Designing a nanobody against a Salinimicrobium DUF1735 protein

How do you grip a site made of strands and loops where greasy side chains sit right beside acidic ones? That is the problem posed by this DUF1735 domain-containing protein from Salinimicrobium. Its isoleucines and prolines offer surface to bury, but nearby carboxylates and backbone groups are costly to take out of water unless they find new partners. All structures and binding outcomes described here come from computation, and none is a laboratory measurement.

Target sequence: MNCMNMPPTKYLFKIAFLLLLVSLTSCVKDVDLNQAEEIVIPPTAAIDLIYFDLTSDEFILGPGGNLRAVDESRLDFLDDDYIQTGLMRADFNFRFINSFENAFKINILFRSPTNAIRYQIPIEIPAGSMEAPAVIDYTEIVDNSQIDKIRKSIKVSIDIDMLEDPVVTEGSLQLKSKGTYYFEFK

Starting nanobody: DVQLVESGGGLVQPGGSLRLSCAASGRAVSDLHMGWFRQAPGKEREFVVAIAPNGMKADAVSLEGRFTISRDNAKNTVYLQINSLRPEDTAVYYCASNESESTRDLGKEDFYDYWGQGTLVTVSS

Computed backbone of the complex, before any changes:
């Protein structure tokens, strides 16, 4: 495909994809298509990962005797050989707001079609309070040396373990997360 | 062990910005939990922001994201960027550190073993 047979018309398929990506902020270019005037923007995509807002009644007693919760999200866009081939880097941003007086151990697990763990991101969330919730921001960068572990993943799951036994208070644990995926198609 | 020296405080106009510095010695800032606290006149000292060795950041919801921590490992220095300054941001700002491996108490004053002497920020009204 294409590209350009270096002229504009052969790029229609890639242009559709790039136009989607460019909607993020900027303009599109490829070889000798008004070269002095073209702007090249590497293809990227920002896609939501896991979102939740958990209150105390959503935690249940786990096998180890601690309160825990689990969640998961599918990575359907990675279940495509063309997308997987082009993926070069992923940045995963996690933003927690914790109003519980408990700390948490979080384990984010990228899993293969056979449910095997391909990549793991452990995060420890500090305690907060209803009066002064803790806001936590963490970014995991999976560069080209490890990106194959993400390419082969079709879902992400999250294990949430409440630390320290209870003074269980009222509160919530919120997560907003996203992946920013960087592509290079040849 | 660890010594912390704040600088960059002063008088600023509302809506302005200010960057405070905390120069550390004795240990690398990349190995420390580093935090900023502040104490307004007549108030208890309160948590502002912190950064863990792994780069995780925590801040207080009430500050609406106007406060950003960063670090420069080459200079062994941590910065506090304060934007959109308001009169209620008038306070003495303290840098603090801890060598613990855990982040459980990152926003709690008692977590921090080493403290600077503070730098005063005054926002005119």
């Amino acid at each position: 495909m294409n590209c350009m047979n270096m002229p504009p018309t052969k790029y229609l398929f890639k242009i559709a994809f790039l136009l989607l990506l460019v909607s993020l902020t900027s303009c599109v270019k490829d070889v000798d298509l008004n070269q002095a005037e073209e702007i090249v923007i590497p293809p990227t995509a920002a896609i939501d990962l896991i979102y939740f807002d958990l209150t105390s009644d959503e935690f249940i007693l786990g096998p180890g005797g601690n309160l825990r919760a689990v969640d998961e999200s599918r990575l359907d866009f990675l279940d495509d050989d063309y997308i997987q081939t082009g993926l070069m880097r992923a940045d995963f941003n996690f933003r927690f707001i914790n109003s519980f007086e408990n700390a948490f151990k979080i384990n984010i697990l990228f899993r293969s079609p056979t449910n095997a763990i391909r990549y793991q991101i452990p995060i420890e969330i500090p305690a907060g309070s209803m009066e002064a919730p803790a806001v936590i921001d963490y970014t995991e960068i999976v560069d080209n040396s490890q990106i194959d572990k993400i390419r082969k993943s079709i879902k992400v799951s999250i294990d949430i373990d409440m630390l320290e036994d209870p003074v269980v208070t009222e509160g919530s644990l919120q997560l907003k997360s996203k992946g920013t995926y960087y592509f290079e198609f040849k | 062990d660890v010594q912390l020296v704040e600088s960059g405080g002063g008088l600023v106009q509302p809506g302005g910005s200010l960057r405070l510095s905390c120069a550390a010695s004795g240990r690398a800032v990349s190995d420390l939990h580093m935090g900023w606290f502040r104490q307004a006149p007549g108030k208890e000292r309160e948590f502002v922001v912190a950064i863990a060795p792994n780069g995780m950041k925590a801040d207080a919801v009430s500050l609406e994201g106007r406060f950003t921590i960063s670090r420069d490992n080459a200079k062994n220095t941590v910065y506090l960027q304060i934007n959109s300054l308001r009169p209620e941001d008038t306070a003495v700002y303290y840098c603090a550190s801890n060598e613990s491996e855990s982040t459980r108490d990152l926003g709690k004053e008692d977590f921090y073993d080493y403290w600077g002497q503070g730098t005063l920020v005054t926002v005119s009204s």

In the starting model, the binder's CDR2 and the adjoining framework lie along the target from P133 to Y138, while CDR3 meets the region from target E124 to A127. Each round edits the running best, initially this starting design, and is judged against it.

1. S102->Y in the binder's CDR3 is predicted to bind far worse. Serine hydrogen-bonds to target E124, whereas the tyrosine variant has no reliable docked position. Tyrosine also carries a hydroxyl, but its ring probably holds that group too far out to make the same bond.

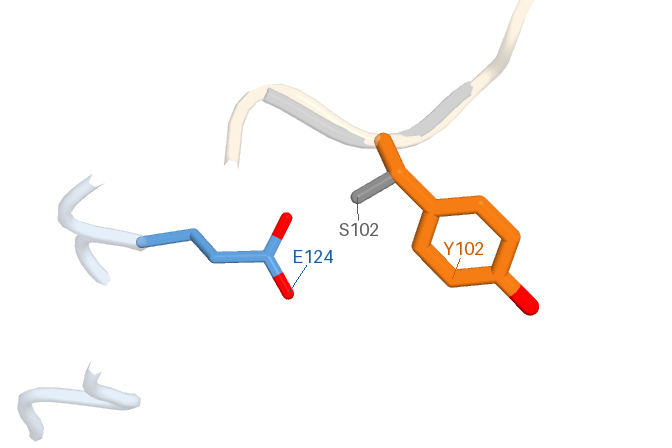
Binder S102->Y beside target E124, with the old side chain gray, the new one orange and the target blue. These views use one predicted model apiece and draw its polar contacts as dashes; only those that persist from model to model count as bonds in the text.

2. D105->S, also in CDR3, leaves predicted binding about where it was. The aspartate has no consistent partner, and serine only grazes target P126. Little seems to be gained or lost, so the starting design stays.

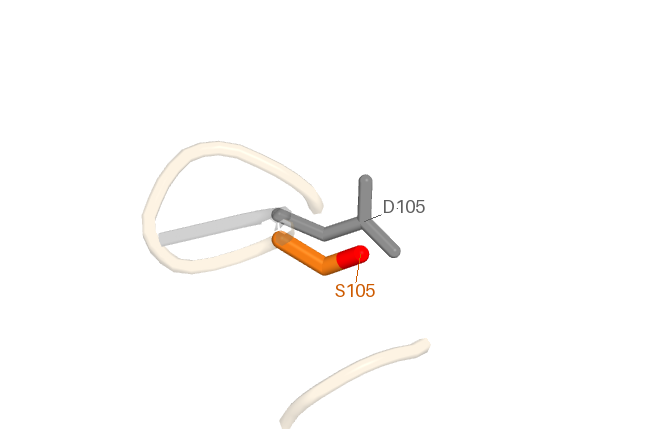
Binder D105->S, with no target residue near enough to draw.

3. R104->T in CDR3 is expected to reduce affinity. Arginine rests against target A103, E124 and L163, forms salt bridges with E124 and E164, and shares a backbone hydrogen bond with A127. Threonine keeps the backbone bond and the contacts with A103 and E124, but loses L163 and both salt bridges. This acidic corner appears to reward reach and positive charge.

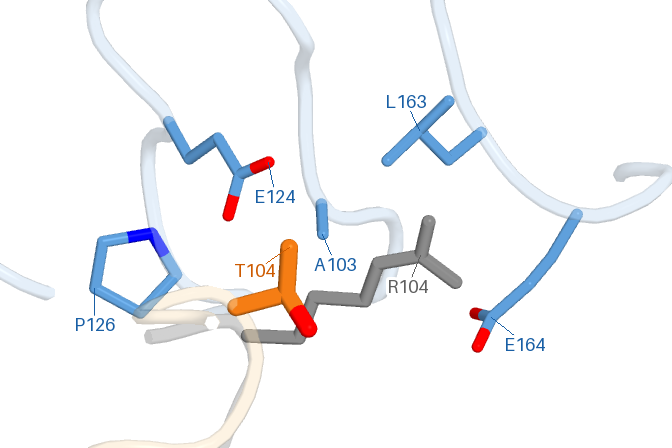
Binder R104->T among target A103, E124, P126, L163 and E164.

4. With S102->D, T103->S and L106->T together in CDR3, the modelled interaction gets much weaker. Originally, binder S102 and T103 both hydrogen-bond to target E124, and L106 lies against target P126. The variant cannot be placed with confidence. Putting an aspartate beside a glutamate is a plausible cause, as is shrinking the leucine, but the effects cannot be separated.

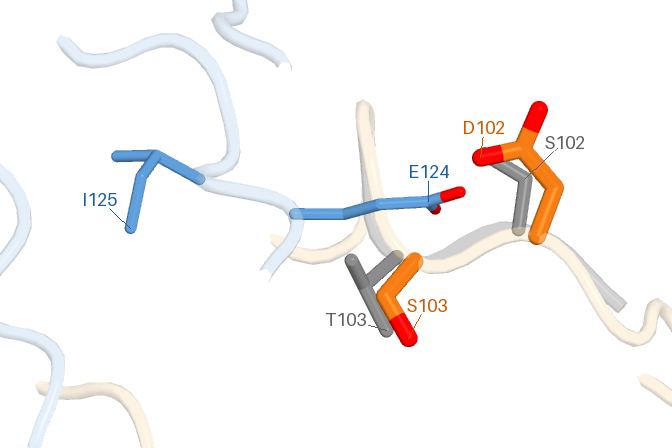
Binder T103->S and S102->D near target E124 and I125.

5. N54->W in CDR2, combined with T103->D and D105->L in CDR3, comes out far behind in the prediction. Binder N54 had touched target Y138, T103 had bonded to target E124, and D105 had no regular contact. No convincing complex emerges afterward. Repulsion from E124 or the bulk of tryptophan could be responsible.

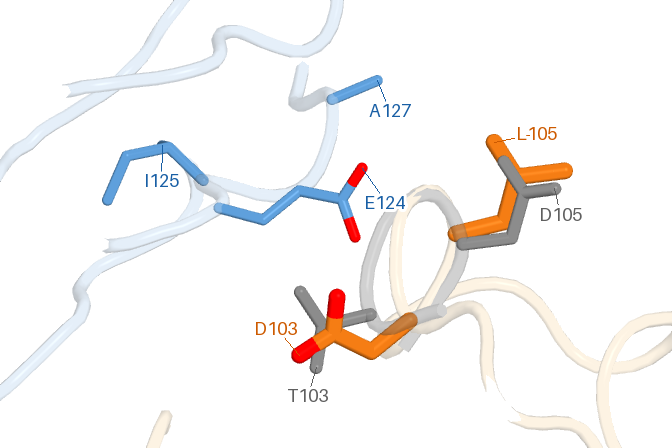
Binder T103->D and D105->L, overlaid on the earlier pose, with target E124, I125 and A127.

6. T103->R alone is predicted to impair binding severely. Threonine makes hydrogen bonds with target E124, including one to its backbone, and with arginine the docking becomes uncertain. A nearby acid does not make every position suitable for a positive charge. This one probably needs a short side chain that fits close to the target strand.

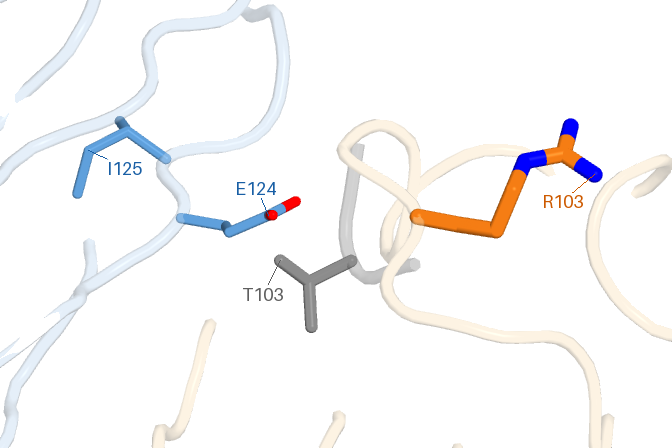
Binder T103->R next to target E124 and I125.

7. R104->G makes the modelled interaction far weaker. Glycine removes the whole side chain that reached target A103, E124, L163 and E164, and the binder no longer settles into a dependable pose. Added flexibility may also unsettle the backbone bond to target A127, which threonine preserved.

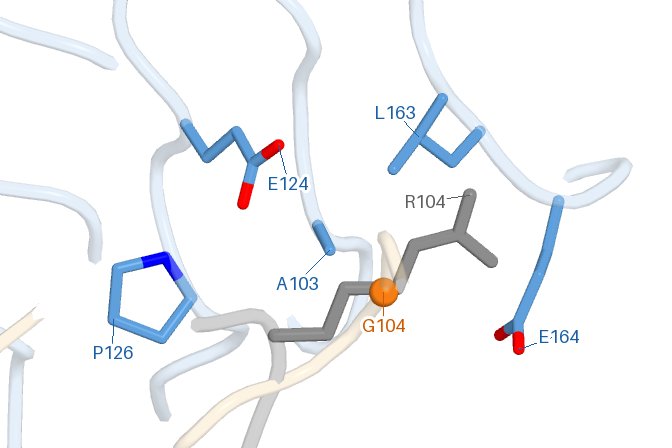
Binder R104->G with target A103, E124, P126, L163 and E164.

8. R104->V is expected to reduce affinity sharply. Valine cannot replace arginine's salt bridges to target E124 and E164, and its own contacts are too uncertain to describe. Threonine is nearly the same shape yet costs less, perhaps because a hydroxyl is easier to accommodate beside acids. The starting design remains the running best.

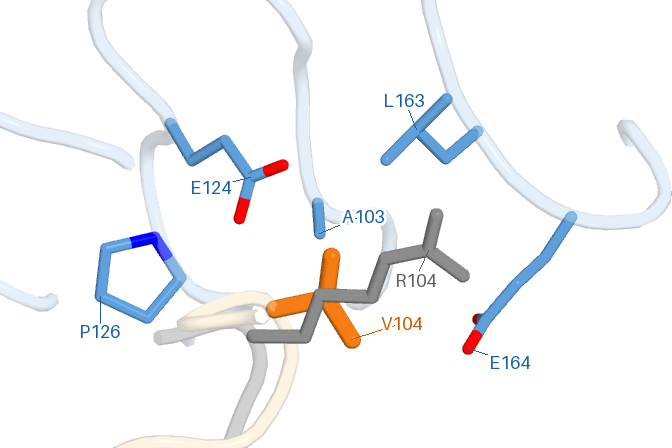
Binder R104->V facing target A103, E124, P126, L163 and E164.

9. M56->L in CDR2 is predicted to improve binding. Both side chains lie against target I136 and Y138, so no new partner explains the gain. Leucine may fit this hydrophobic patch more snugly, or give up less freedom on binding than flexible methionine. The edit is carried into the running best.

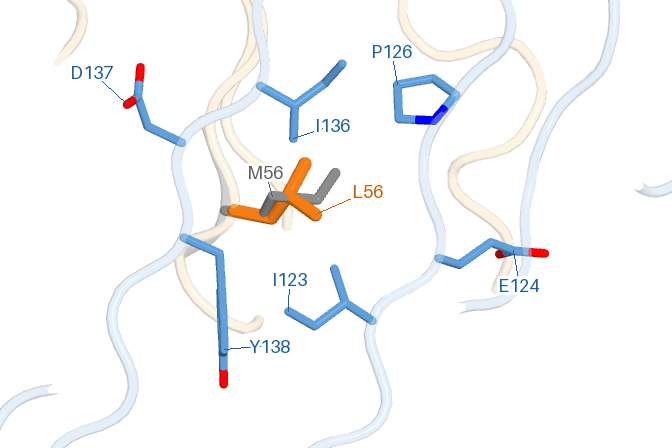
Binder M56->L and its target surroundings, including I123, I136, D137 and Y138.

10. D105->S, now on the design carrying L56, comes out far behind in the prediction. The aspartate has no lasting target contact, yet the serine variant lacks a trustworthy pose. The contacts do not explain why an edit that was neutral in round 2 fares so differently here, and it is not kept.

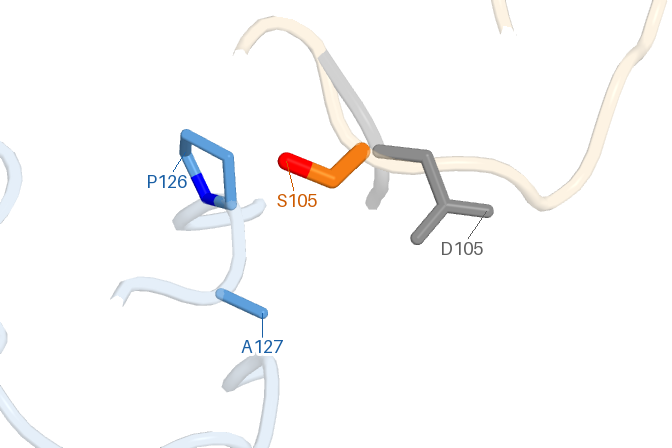
Binder D105->S, overlaid on the earlier pose, near target P126 and A127.

11. After L56->I, the nanobody is predicted to bind much worse. Leucine sits against target I136 and Y138, while the isoleucine variant has no clear placement. Since methionine and leucine both fit, the likely difficulty is isoleucine's branch next to the backbone. Hydrophobicity alone does not seem sufficient, and L56 stays.

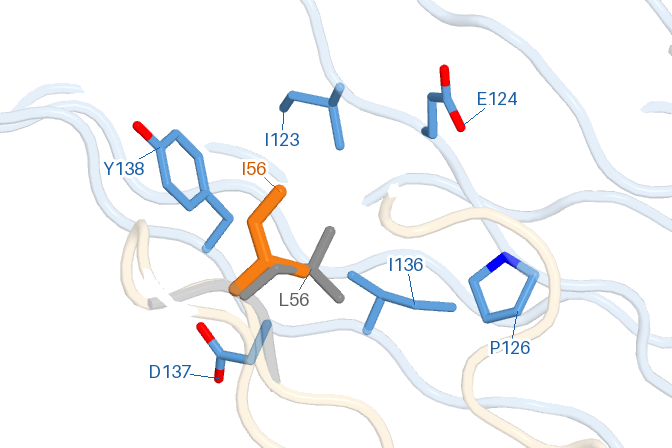
Binder L56->I amid target residues including I123, I136, D137 and Y138.

12. D59->E in CDR2, with S102->A and L106->K in CDR3, is predicted to impair binding greatly. Before, binder D59 pairs with the backbone of target V135, S102 bonds to target E124, and L106 covers target P126. Afterward the arrangement is unresolved. Losing the serine hydroxyl or bringing a charge to the proline could each hurt, though neither is tested alone.

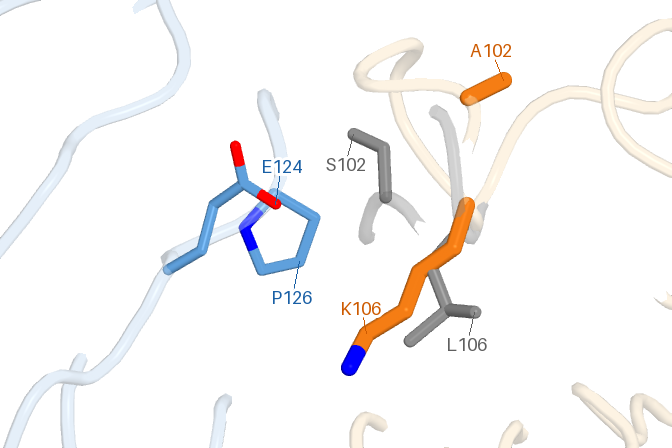
Binder L106->K and S102->A, overlaid on the earlier pose, with target E124 and P126.

13. A52->W, K57->I and A58->L, all in CDR2, leave the modelled interaction much weaker. Binder A52 had no stable contact, K57 shared a backbone hydrogen bond with target D137, and A58 brushed target P126, V135 and I136. The variant yields no credible pose. Extra bulk or branching may distort a segment that has to lie close to the target backbone.

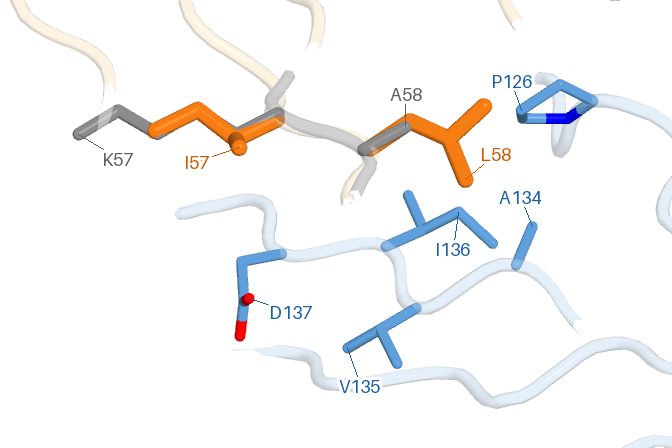
Binder A58->L and K57->I, overlaid on the earlier pose, with target P126 and A134 through D137.

14. G55->F in CDR2 is expected to reduce affinity by a wide margin. Glycine only skims target D137 and Y138, and the phenylalanine variant docks unreliably. Such light contacts hardly explain the loss. Glycine may instead permit a turn in the loop that other residues adopt less easily.

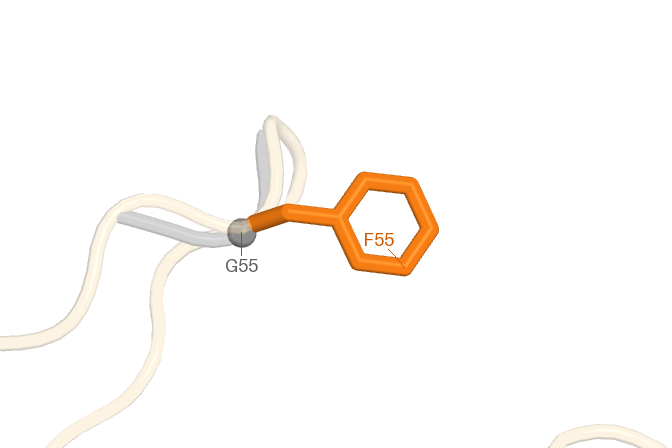
Binder G55->F, with no target residue within drawing distance.

15. A28->S in CDR1, together with D105->S and G107->L in CDR3, comes out far ahead in the prediction. Binder positions 28 and 105 have no consistent target contact before or after. At 107, glycine had none either, but leucine nestles against target P126 and A134. That added hydrophobic contact is the most visible change, although no variant isolates its contribution. All three edits join the running best.

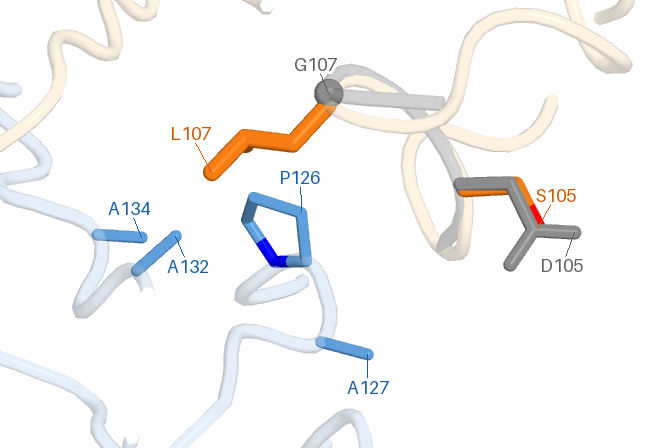
Binder G107->L and D105->S near target P126, A127, A132 and A134.

16. H33->N in CDR1 is expected to enhance affinity. Neither residue holds a steady contact with the target, so the interface offers no direct explanation. An indirect effect on the neighboring loops is possible. N33 is carried forward.

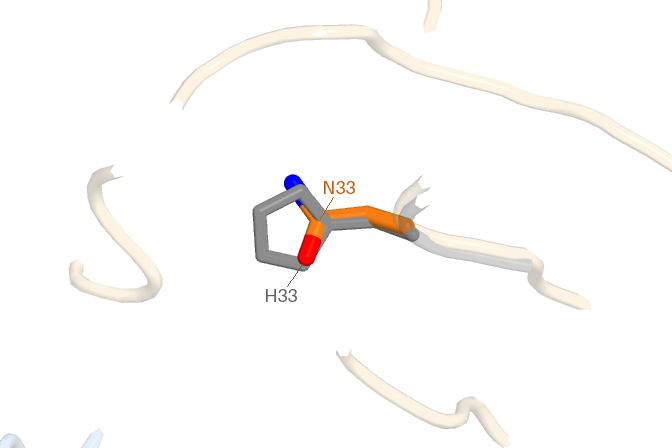
Binder H33->N, with no target residue close enough to appear.

17. With G55->A, L56->R and D59->S in CDR2, the design is predicted to bind far worse. In the running best, binder G55 grazes target D137, L56 rests on target I136, and D59 pairs with the backbone of target V135 while sitting near the like charge of D137. The variant docks differently: A55 brushes target D48, R56 lies against D48 and bonds to the backbones of target D48 and R74, and S59 pairs with the backbone of target A46. Replacing a hydrophobic contact with a charge may drive the move, but any of the edits could contribute. None is kept.

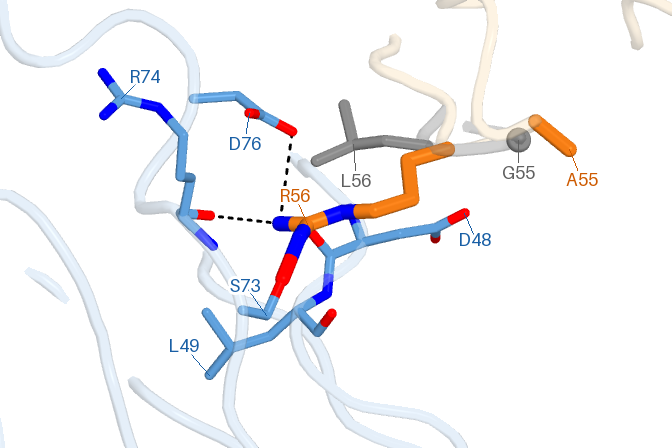
Binder L56->R and G55->A, with the earlier binder overlaid on the variant's pose, near target D48, L49, S73, R74 and D76.

The overall best is the design from round 16, carrying A28->S, H33->N, M56->L, D105->S and G107->L. It is predicted to bind far better than the start, and its interface is modelled with confidence.

Final nanobody: DVQLVESGGGLVQPGGSLRLSCAASGRSVSDLNMGWFRQAPGKEREFVVAIAPNGLKADAVSLEGRFTISRDNAKNTVYLQINSLRPEDTAVYYCASNESESTRSLLKEDFYDYWGQGTLVTVSS

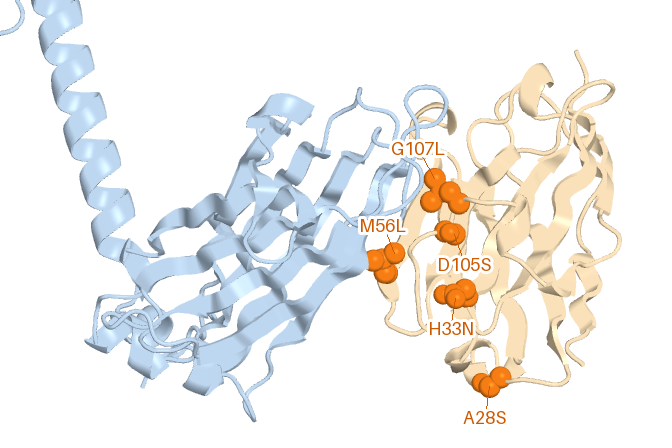
The whole final complex, with the target pale blue, the binder pale orange and side chains that differ from the start as orange spheres.

For this target, the predictions favor a binder that pairs backbone with backbone and adds well-fitted hydrophobic side chains alongside. Binder K57, D59 and V61 make backbone hydrogen bonds to target D137, V135 and P133, respectively, while binder N54 rests on target Y138. At binder position 56, against target I136, leucine is preferred to methionine and strongly preferred to isoleucine.

In CDR3, they favor small hydroxyl residues at 102 and 103 to bond with target E124, and arginine at 104 to form a salt bridge with that acid and reach target L163. Leucines at binder 106 and 107 cover target P126, with the second also meeting A134, although both positions were edited only in combinations. Asparagine is favored at binder 33 for reasons the contacts leave open.

The predictions argue against large side chains at binder 55, 102 or 103, against shortening R104, and against loading CDR2 with several bulky residues at once. Combinations that bring acids toward target E124, or put charges on the hydrophobic contacts at binder 56 and 106, are also disfavored.